# Fitting a Nanobody to Excinuclease ABC Subunit C

This site on bacterial excinuclease ABC subunit C posed a mixed chemical problem: a binder had to accommodate a strand's polar backbone, hydrophobic side chains and several charged groups at once. Every structure and every effect on binding described here was computed rather than measured.

Target: MFYVYILQSQKDKGLYIGYTNNLKKRIKEHQSGQVFATKGRSPMKLIHYQGFLSQKDALETEKYLKTTRGWERIHRMLNNTLK

Starting nanobody: QVQLVESGGGLVQAGGSLRLSCAASGRTSSLQLMGWFRQAQGKEREFVATIERSGGNTYYTNSVKGRFTISRDDATNTVYLQMNSLKPEDTAIYYCAAGHFLSDNGGSDESDYAYWGQGTQVTVSS

Structure prediction before any mutation:
């Protein structure tokens, strides 16, 4: 199973999108300050994830979510979380 | 929803300096990355530099480290690229880019950016 996930910084409210085949381990790495891109923005909250059988589908979804249309979908889908 | 406008390009002699500006307008509060890419004639577009919104972290491609400095003015939503010690190899069209998210790529991949400017020409004569 391959995962695309979204974290929100509780410090600055900014969003991070990541990809992993081990979601629990990757989230622990973010929360323990082991990920350079997010260590200065802690604490990071997991707000969404999607699971895929295909690695290619997961990677294409991560790329899509970083587009303008993907950003709009995230805000619509997570409207209550991102209020 | 975000528009990017570059300025500051031109012709300069080798060893000289230029400062590029990129003004962002529209829904800019959601942007997490702004950066610069460049494309020389006959080559693929390549990463130059990026700056994160929070924390001010900056990243540079190796060939420009020590010569180029990226900076940001939050009040005007403008990103600058100060280019010093310019070489003929720096000749390219320079594109401003902006993205909504941080990711594992750290801003060095075009896929991190949702919005692109039209580009500004920088020509460095020998």
């Amino acid at each position: 199973m391959f995962y695309v996930y979204i974290l929100q910084s509780q410090k600055d409210k900014g969003l991070y999108i990541g990809y992993t085949n081990n979601l629990k381990k990757r989230i622990k790495e973010h929360q323990s300050g082991q990920v350079f891109a997010t260590k200065g923005r802690s604490p990071m909250k997991l707000i969404h994830y999607q699971g895929f059988l295909s690695q290619k589908d997961a990677l294409e979804t991560e790329k899509y979510l970083k587009t303008t249309r993907g950003w709009e979908r995230i805000h619509r889908m997570l409207n209550n979380t991102l209020k | 929803q975000v528009q990017l406008v570059e300025s500051g390009g031109g012709l300069v002699q080798a060893g000289g300096s230029l400062r590029l500006s990129c003004a962002a307008s529209g829904r800019t509060s959601s942007l997490q990355l702004m950066g610069w890419f460049r494309q020389a004639q006959g080559k693929e577009r390549e990463f130059v530099a990026t700056i994160e919104r929070s924390g001010g972290n900056t990243y540079y491609t190796n060939s420009v480290k020590g010569r180029f400095t990226i900076s940001r003015d939050d009040a005007t939503n403008t990103v600058y690229l100060q280019m010093n010690s310019l070489k003929p190899e720096d000749t390219a069209i320079y594109y401003c880019a902006a993205g909504h998210f941080l990711s594992d790529n750290g801003g060095s991949d075009e896929s991190d950016y949702a919005y692109w400017g039209q580009g500004t020409q920088v020509t460095v004569s020998s």

Residues are numbered sequentially along each chain. All mutations were in the nanobody, each set being made on the best design so far.

## 1. Asp104Pro

Asp104, in the CDR3 loop, hydrogen-bonded to target Tyr16 through both backbone and side chain, and formed a salt bridge with target Arg26. Predicted affinity fell. No reliable pose emerged, but proline lacks both a charge and a backbone NH, either of which could have mattered.

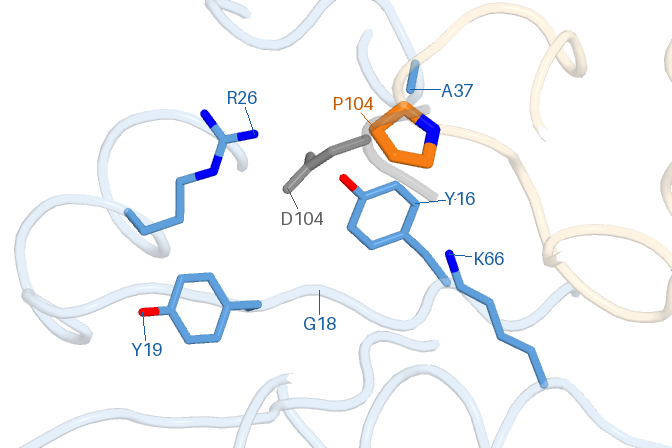
Asp104Pro near target Tyr16 and Arg26, with the old side chain gray, the new one orange and target residues blue. Throughout, dashed lines are the polar contacts of just the one model drawn; the text follows the consensus of the predictions, so the two can differ.

## 2. Phe101Gly + Leu102Thr + Tyr115Phe

In CDR3, Phe101 nestled among target Leu15, Ile17, Lys66, Trp71 and Ile74. Leu102 paired its backbone with target Leu15 and Ile17 while contacting Tyr16 and Arg41, and Tyr115 hydrogen-bonded to target Thr68. The combination was predicted to be severely damaging. It gave no dependable pose; removal of the phenyl ring was one plausible cause.

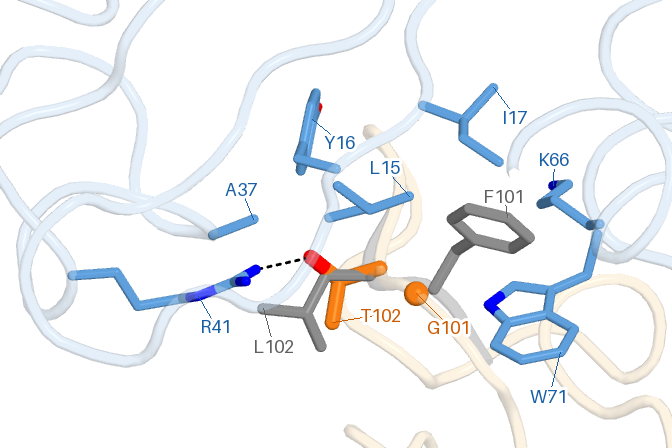
Phe101Gly + Leu102Thr near target Leu15, Tyr16, Ile17 and Trp71.

## 3. Phe101Val

Only Phe101, in that largely hydrophobic pocket, was changed. The design underperformed in silico. Valine kept most pocket contacts but missed target Ile74, and binder Gln32 lost its hydrogen bond to target Arg41. The smaller side chain probably underfilled the space.

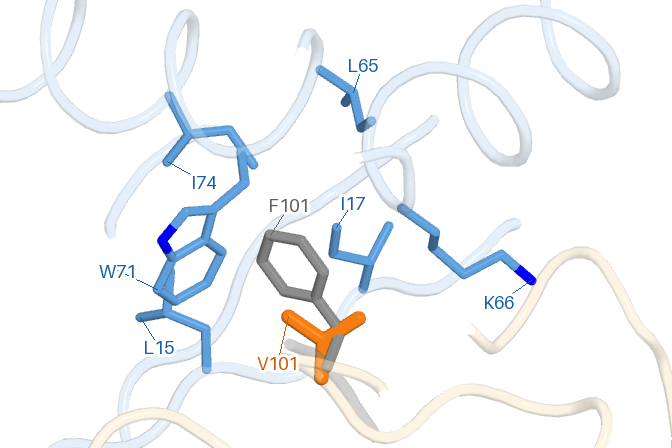
Phe101Val among target Leu15, Ile17, Trp71 and Ile74.

## 4. Ser54His

Ser54, in CDR2, hydrogen-bonded to target Asp12. Predicted affinity rose, making this the best design so far. Histidine gave up that bond but lay against both target Asp12 and Arg41, suggesting that broader contact repaid the loss. Binder Phe101 also exchanged target Ile74 for Ile6.

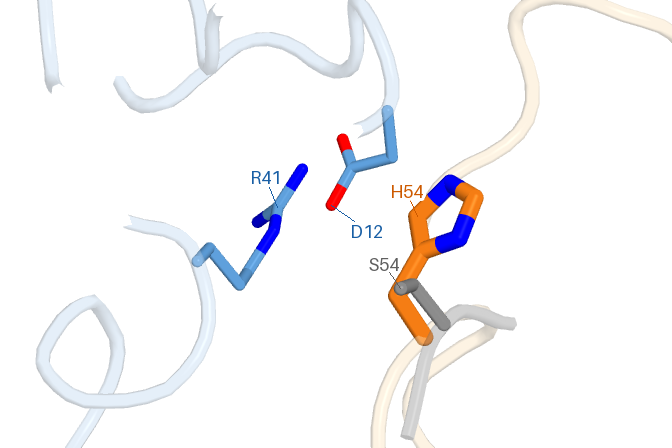
Ser54His beside target Asp12 and Arg41.

## 5. Ser103Trp + Ala114Gln

In CDR3, Ser103 grazed target Tyr16, Ile17, Glu62 and Lys66, while Ala114 rested on target Thr67. The pair was expected to reduce affinity sharply. The complex could not be modelled confidently; either larger side chain might have crowded the interface.

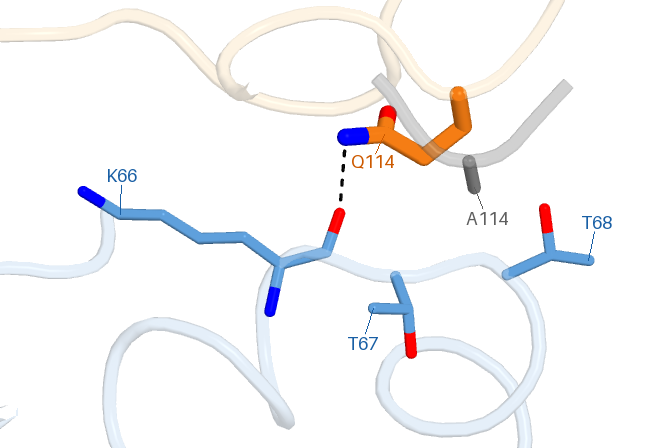
Ala114Gln near target Lys66, Thr67 and Thr68.

## 6. His54Arg + Gly55Leu + His100Arg

His54 touched target Asp12 and Arg41, neighboring Gly55 had no stable partner, and His100 in CDR3 leaned on target Trp71. This design greatly underperformed in silico. With no trustworthy pose, contacts could not explain why.

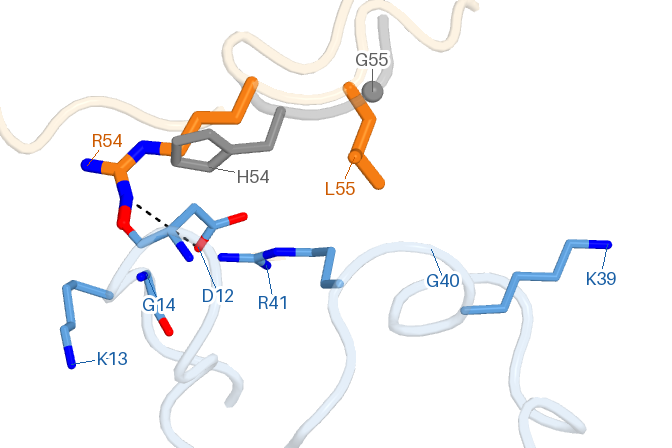
His54Arg + Gly55Leu near target Asp12, Gly40 and Arg41.

## 7. Tyr59Ile + Asp104Ser + Tyr115Asp

Tyr59 in CDR2 contacted target Phe36, Asp104 engaged target Tyr16 and Arg26, and Tyr115 lay against target Thr68. Predicted affinity fell steeply. Ile59 kept its partner and Asp115 hydrogen-bonded to target Thr68, but Ser104 made only glancing contacts. Losing the aspartate's salt bridge and hydrogen bonds probably contributed.

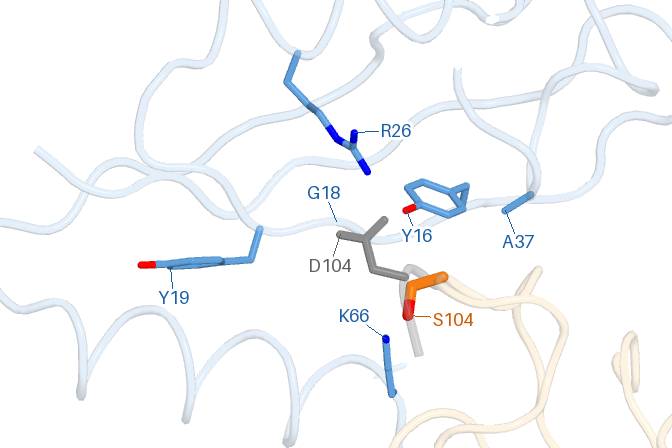
Asp104Ser near target Tyr16 and Arg26.

## 8. His100Arg

His100, against target Trp71, was now mutated alone. The change was predicted to be highly damaging, so it could have accounted for design 6. Arginine still touched the tryptophan, and the contacts offered no clear explanation. A compact ring may suit this spot better than a long cation.

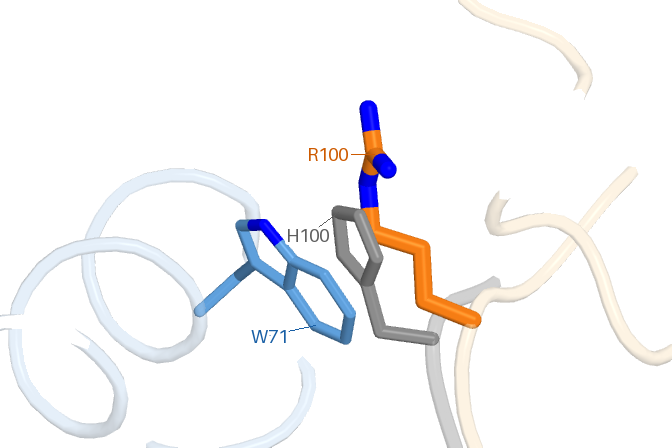
His100Arg beside target Trp71.

## 9. Gly55Leu + Ser103Val

Gly55 lacked a steady contact, and Ser103 only brushed the target around Tyr16 and Lys66. The pair outperformed the best design so far in silico and was kept. Leu55 settled against target Gly40 and Arg41, while Val103 remained in light contact. Target Arg41 gained a salt bridge to binder Glu52 and lost its hydrogen bond to binder Gln32. Added packing may have helped, as may valine's preference for an extended backbone.

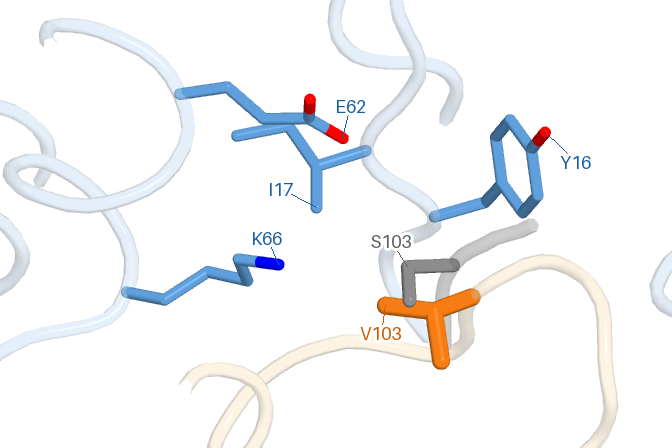
Ser103Val near target Tyr16, Ile17 and Lys66.

## 10. Leu55Met + Phe101Tyr + Tyr113Ile

Leu55 covered target Gly40 and Arg41, Phe101 occupied the pocket, and Tyr113 in CDR3 skimmed target Lys66. A large fall in predicted affinity followed. No reliable pose was obtained, leaving the cause unresolved.

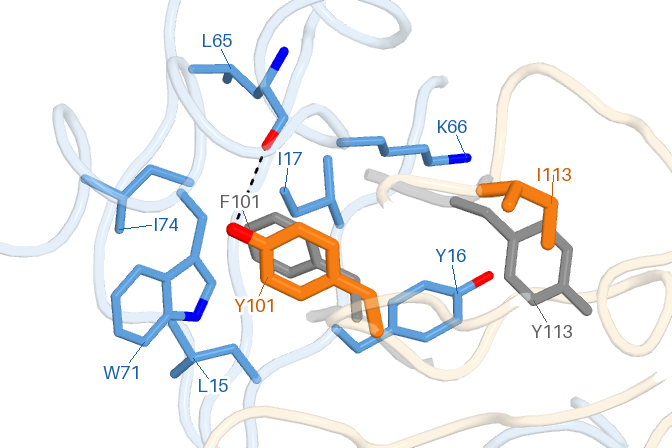
Phe101Tyr + Tyr113Ile near target Ile17, Lys66 and Trp71.

## 11. Leu102Tyr + Asp104Ile

Leu102 paired with the target strand, and Asp104 bonded to target Tyr16 and Arg26. Together the mutations were expected to reduce affinity greatly. Tyr102 preserved the pairing and added a hydrogen bond to target Arg41, but Ile104 lost the aspartate's polar interactions. That loss fitted the earlier results at position 104, although tyrosine may also have been costly.

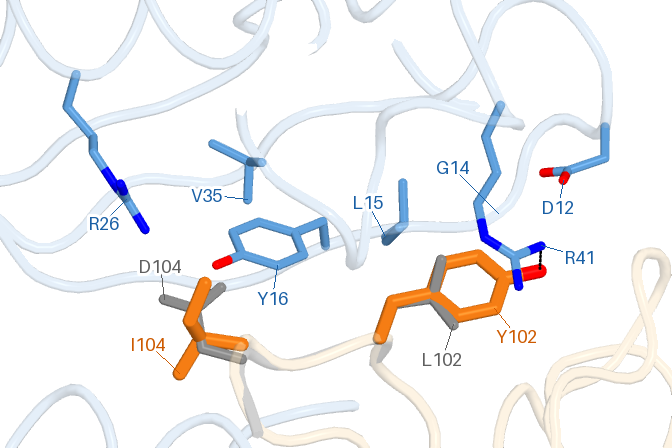
Leu102Tyr + Asp104Ile near target Tyr16, Arg26 and Arg41.

## 12. Asn57Arg + Tyr59Gln + Phe101Tyr

In CDR2, Asn57 grazed target Phe36 and Tyr59 pressed against it; Phe101 sat in the pocket. The combination was predicted to be advantageous and was carried forward. Arg57 lay along target Phe36 and hydrogen-bonded to the backbone there and at Ala37. Gln59 had no steady contact, and Tyr101 kept the same pocket partners. Arginine's new bonds were a plausible source of the gain, but no design isolated them.

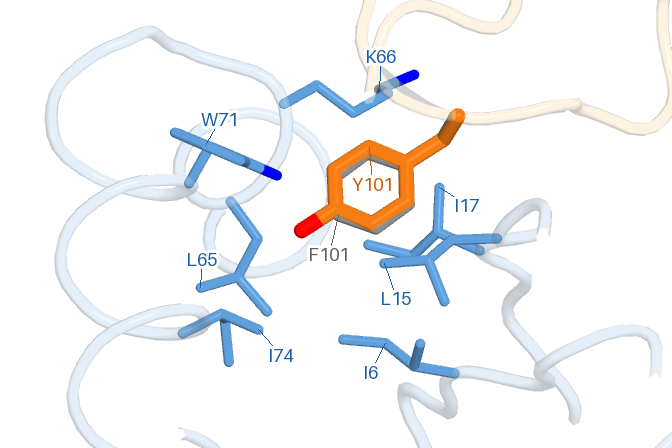
Phe101Tyr among target Ile6, Leu15, Ile17 and Trp71.

## 13. Gln32Trp + Leu102Tyr + Ser111Glu

Gln32 in CDR1 touched target Gly14, Leu102 lay on target Tyr16 and Arg41, and Ser111 in CDR3 met target Lys63. The design underperformed badly in silico. Both new aromatic residues gained contacts, including with target Asp12, while Glu111 only brushed target Lys63 and Lys66. These contacts did not readily explain so large a drop.

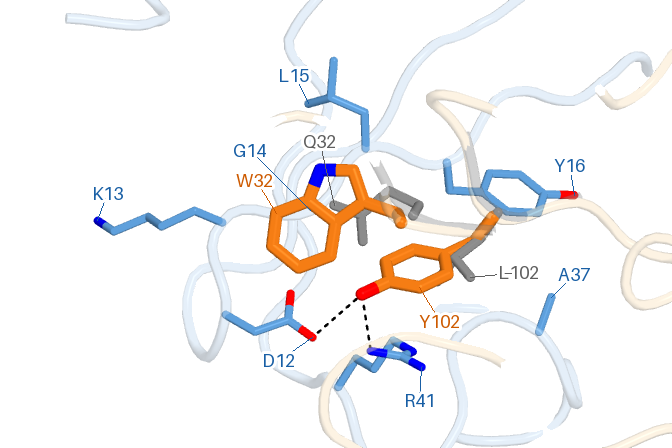
Gln32Trp + Leu102Tyr near target Asp12, Gly14 and Arg41.

## 14. His54Leu + Val103Trp

His54 rested on target Asp12 and Arg41, and Val103 lightly touched target Tyr16, Ile17, Ala37 and Lys66. Predicted affinity fell sharply. As in design 5, which also carried Trp103, no dependable pose emerged, hinting at limited room there.

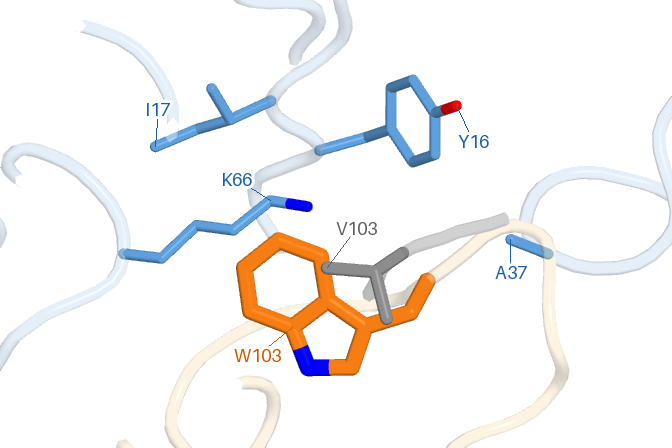
Val103Trp near target Tyr16, Ile17, Ala37 and Lys66.

## 15. Leu102Trp

Leu102, against target Tyr16 and Arg41, was replaced on its own. The mutation was predicted to be damaging. Tryptophan retained those contacts and the strand pairing, and also reached target Asp12. No lost contact explained the result, though the bulky ring may have fitted less comfortably.

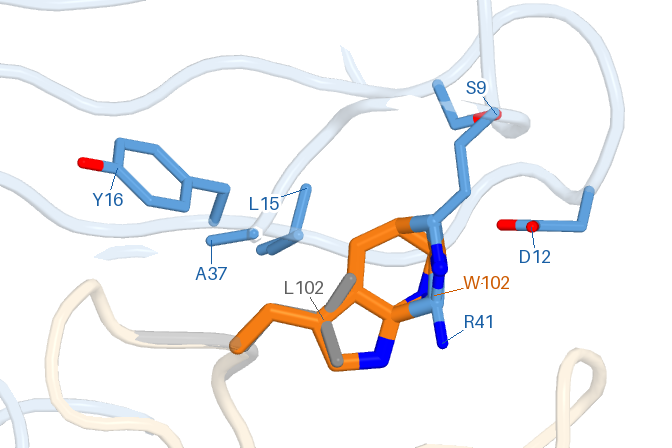
Leu102Trp near target Asp12, Tyr16 and Arg41.

## 16. Tyr101Met + Leu102Arg + Tyr115Arg

Tyr101 filled the pocket, Leu102 lay along the target strand, and Tyr115 contacted target Thr68. This set was expected to reduce affinity severely. Met101 lost target Ile6, Lys66 and Trp71, and Arg115 scarcely reached the target. Arg102 placed a like charge beside target Arg41, whose salt bridge with binder Glu52 disappeared. Poorer packing and repulsion probably combined.

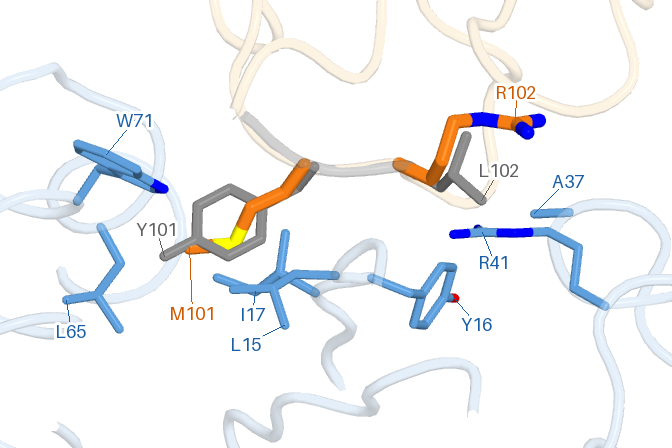
Tyr101Met + Leu102Arg near target Leu15, Ile17, Arg41 and Trp71.

## 17. Gln32Arg + His54Arg + Tyr115Phe

Gln32 touched target Gly14, His54 contacted target Asp12 and Arg41, and Tyr115 met target Thr68. In silico, the design underperformed by a wide margin. Arg32 and Phe115 kept their partners, but Arg54 made only faint contact, and binder Ala114 lost a backbone hydrogen bond to target Thr68. Extra positive charge near target Arg41 may have been unfavorable.

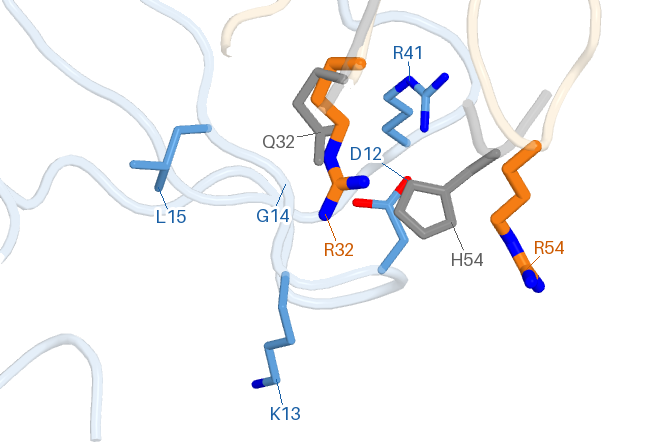
Gln32Arg + His54Arg near target Asp12, Gly14 and Arg41.

## What this target wants from a binder

Design 12 was the best overall and far outperformed the starting nanobody in silico. It carried Ser54His + Gly55Leu + Asn57Arg + Tyr59Gln + Phe101Tyr + Ser103Val.

Final nanobody: QVQLVESGGGLVQAGGSLRLSCAASGRTSSLQLMGWFRQAQGKEREFVATIERHLGRTQYTNSVKGRFTISRDDATNTVYLQMNSLKPEDTAIYYCAAGHYLVDNGGSDESDYAYWGQGTQVTVSS

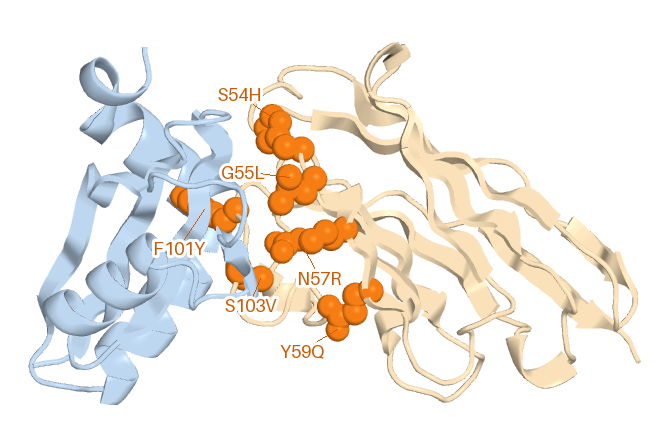
The final complex, with the target pale blue, the nanobody pale orange and side chains differing from the start as orange spheres.

The predictions favored an interface built on CDR3: His100 against target Trp71, phenylalanine or tyrosine at 101 in the hydrophobic pocket, Leu102 paired with the target strand, a small residue at 103, and Asp104 engaging target Tyr16 and Arg26. In CDR2 they favored His54 and Leu55 around target Arg41, and Arg57 donating hydrogen bonds to the target backbone at Phe36 and Ala37, although only His54 was tested alone.

They disfavored shrinking binder residue 101, removing the carboxylate at 104, placing large aromatics at 102 or 103, and introducing arginine at 100 or close to target Arg41. Several of these cautions rested on combined mutations, and extra contacts alone did not ensure higher predicted affinity.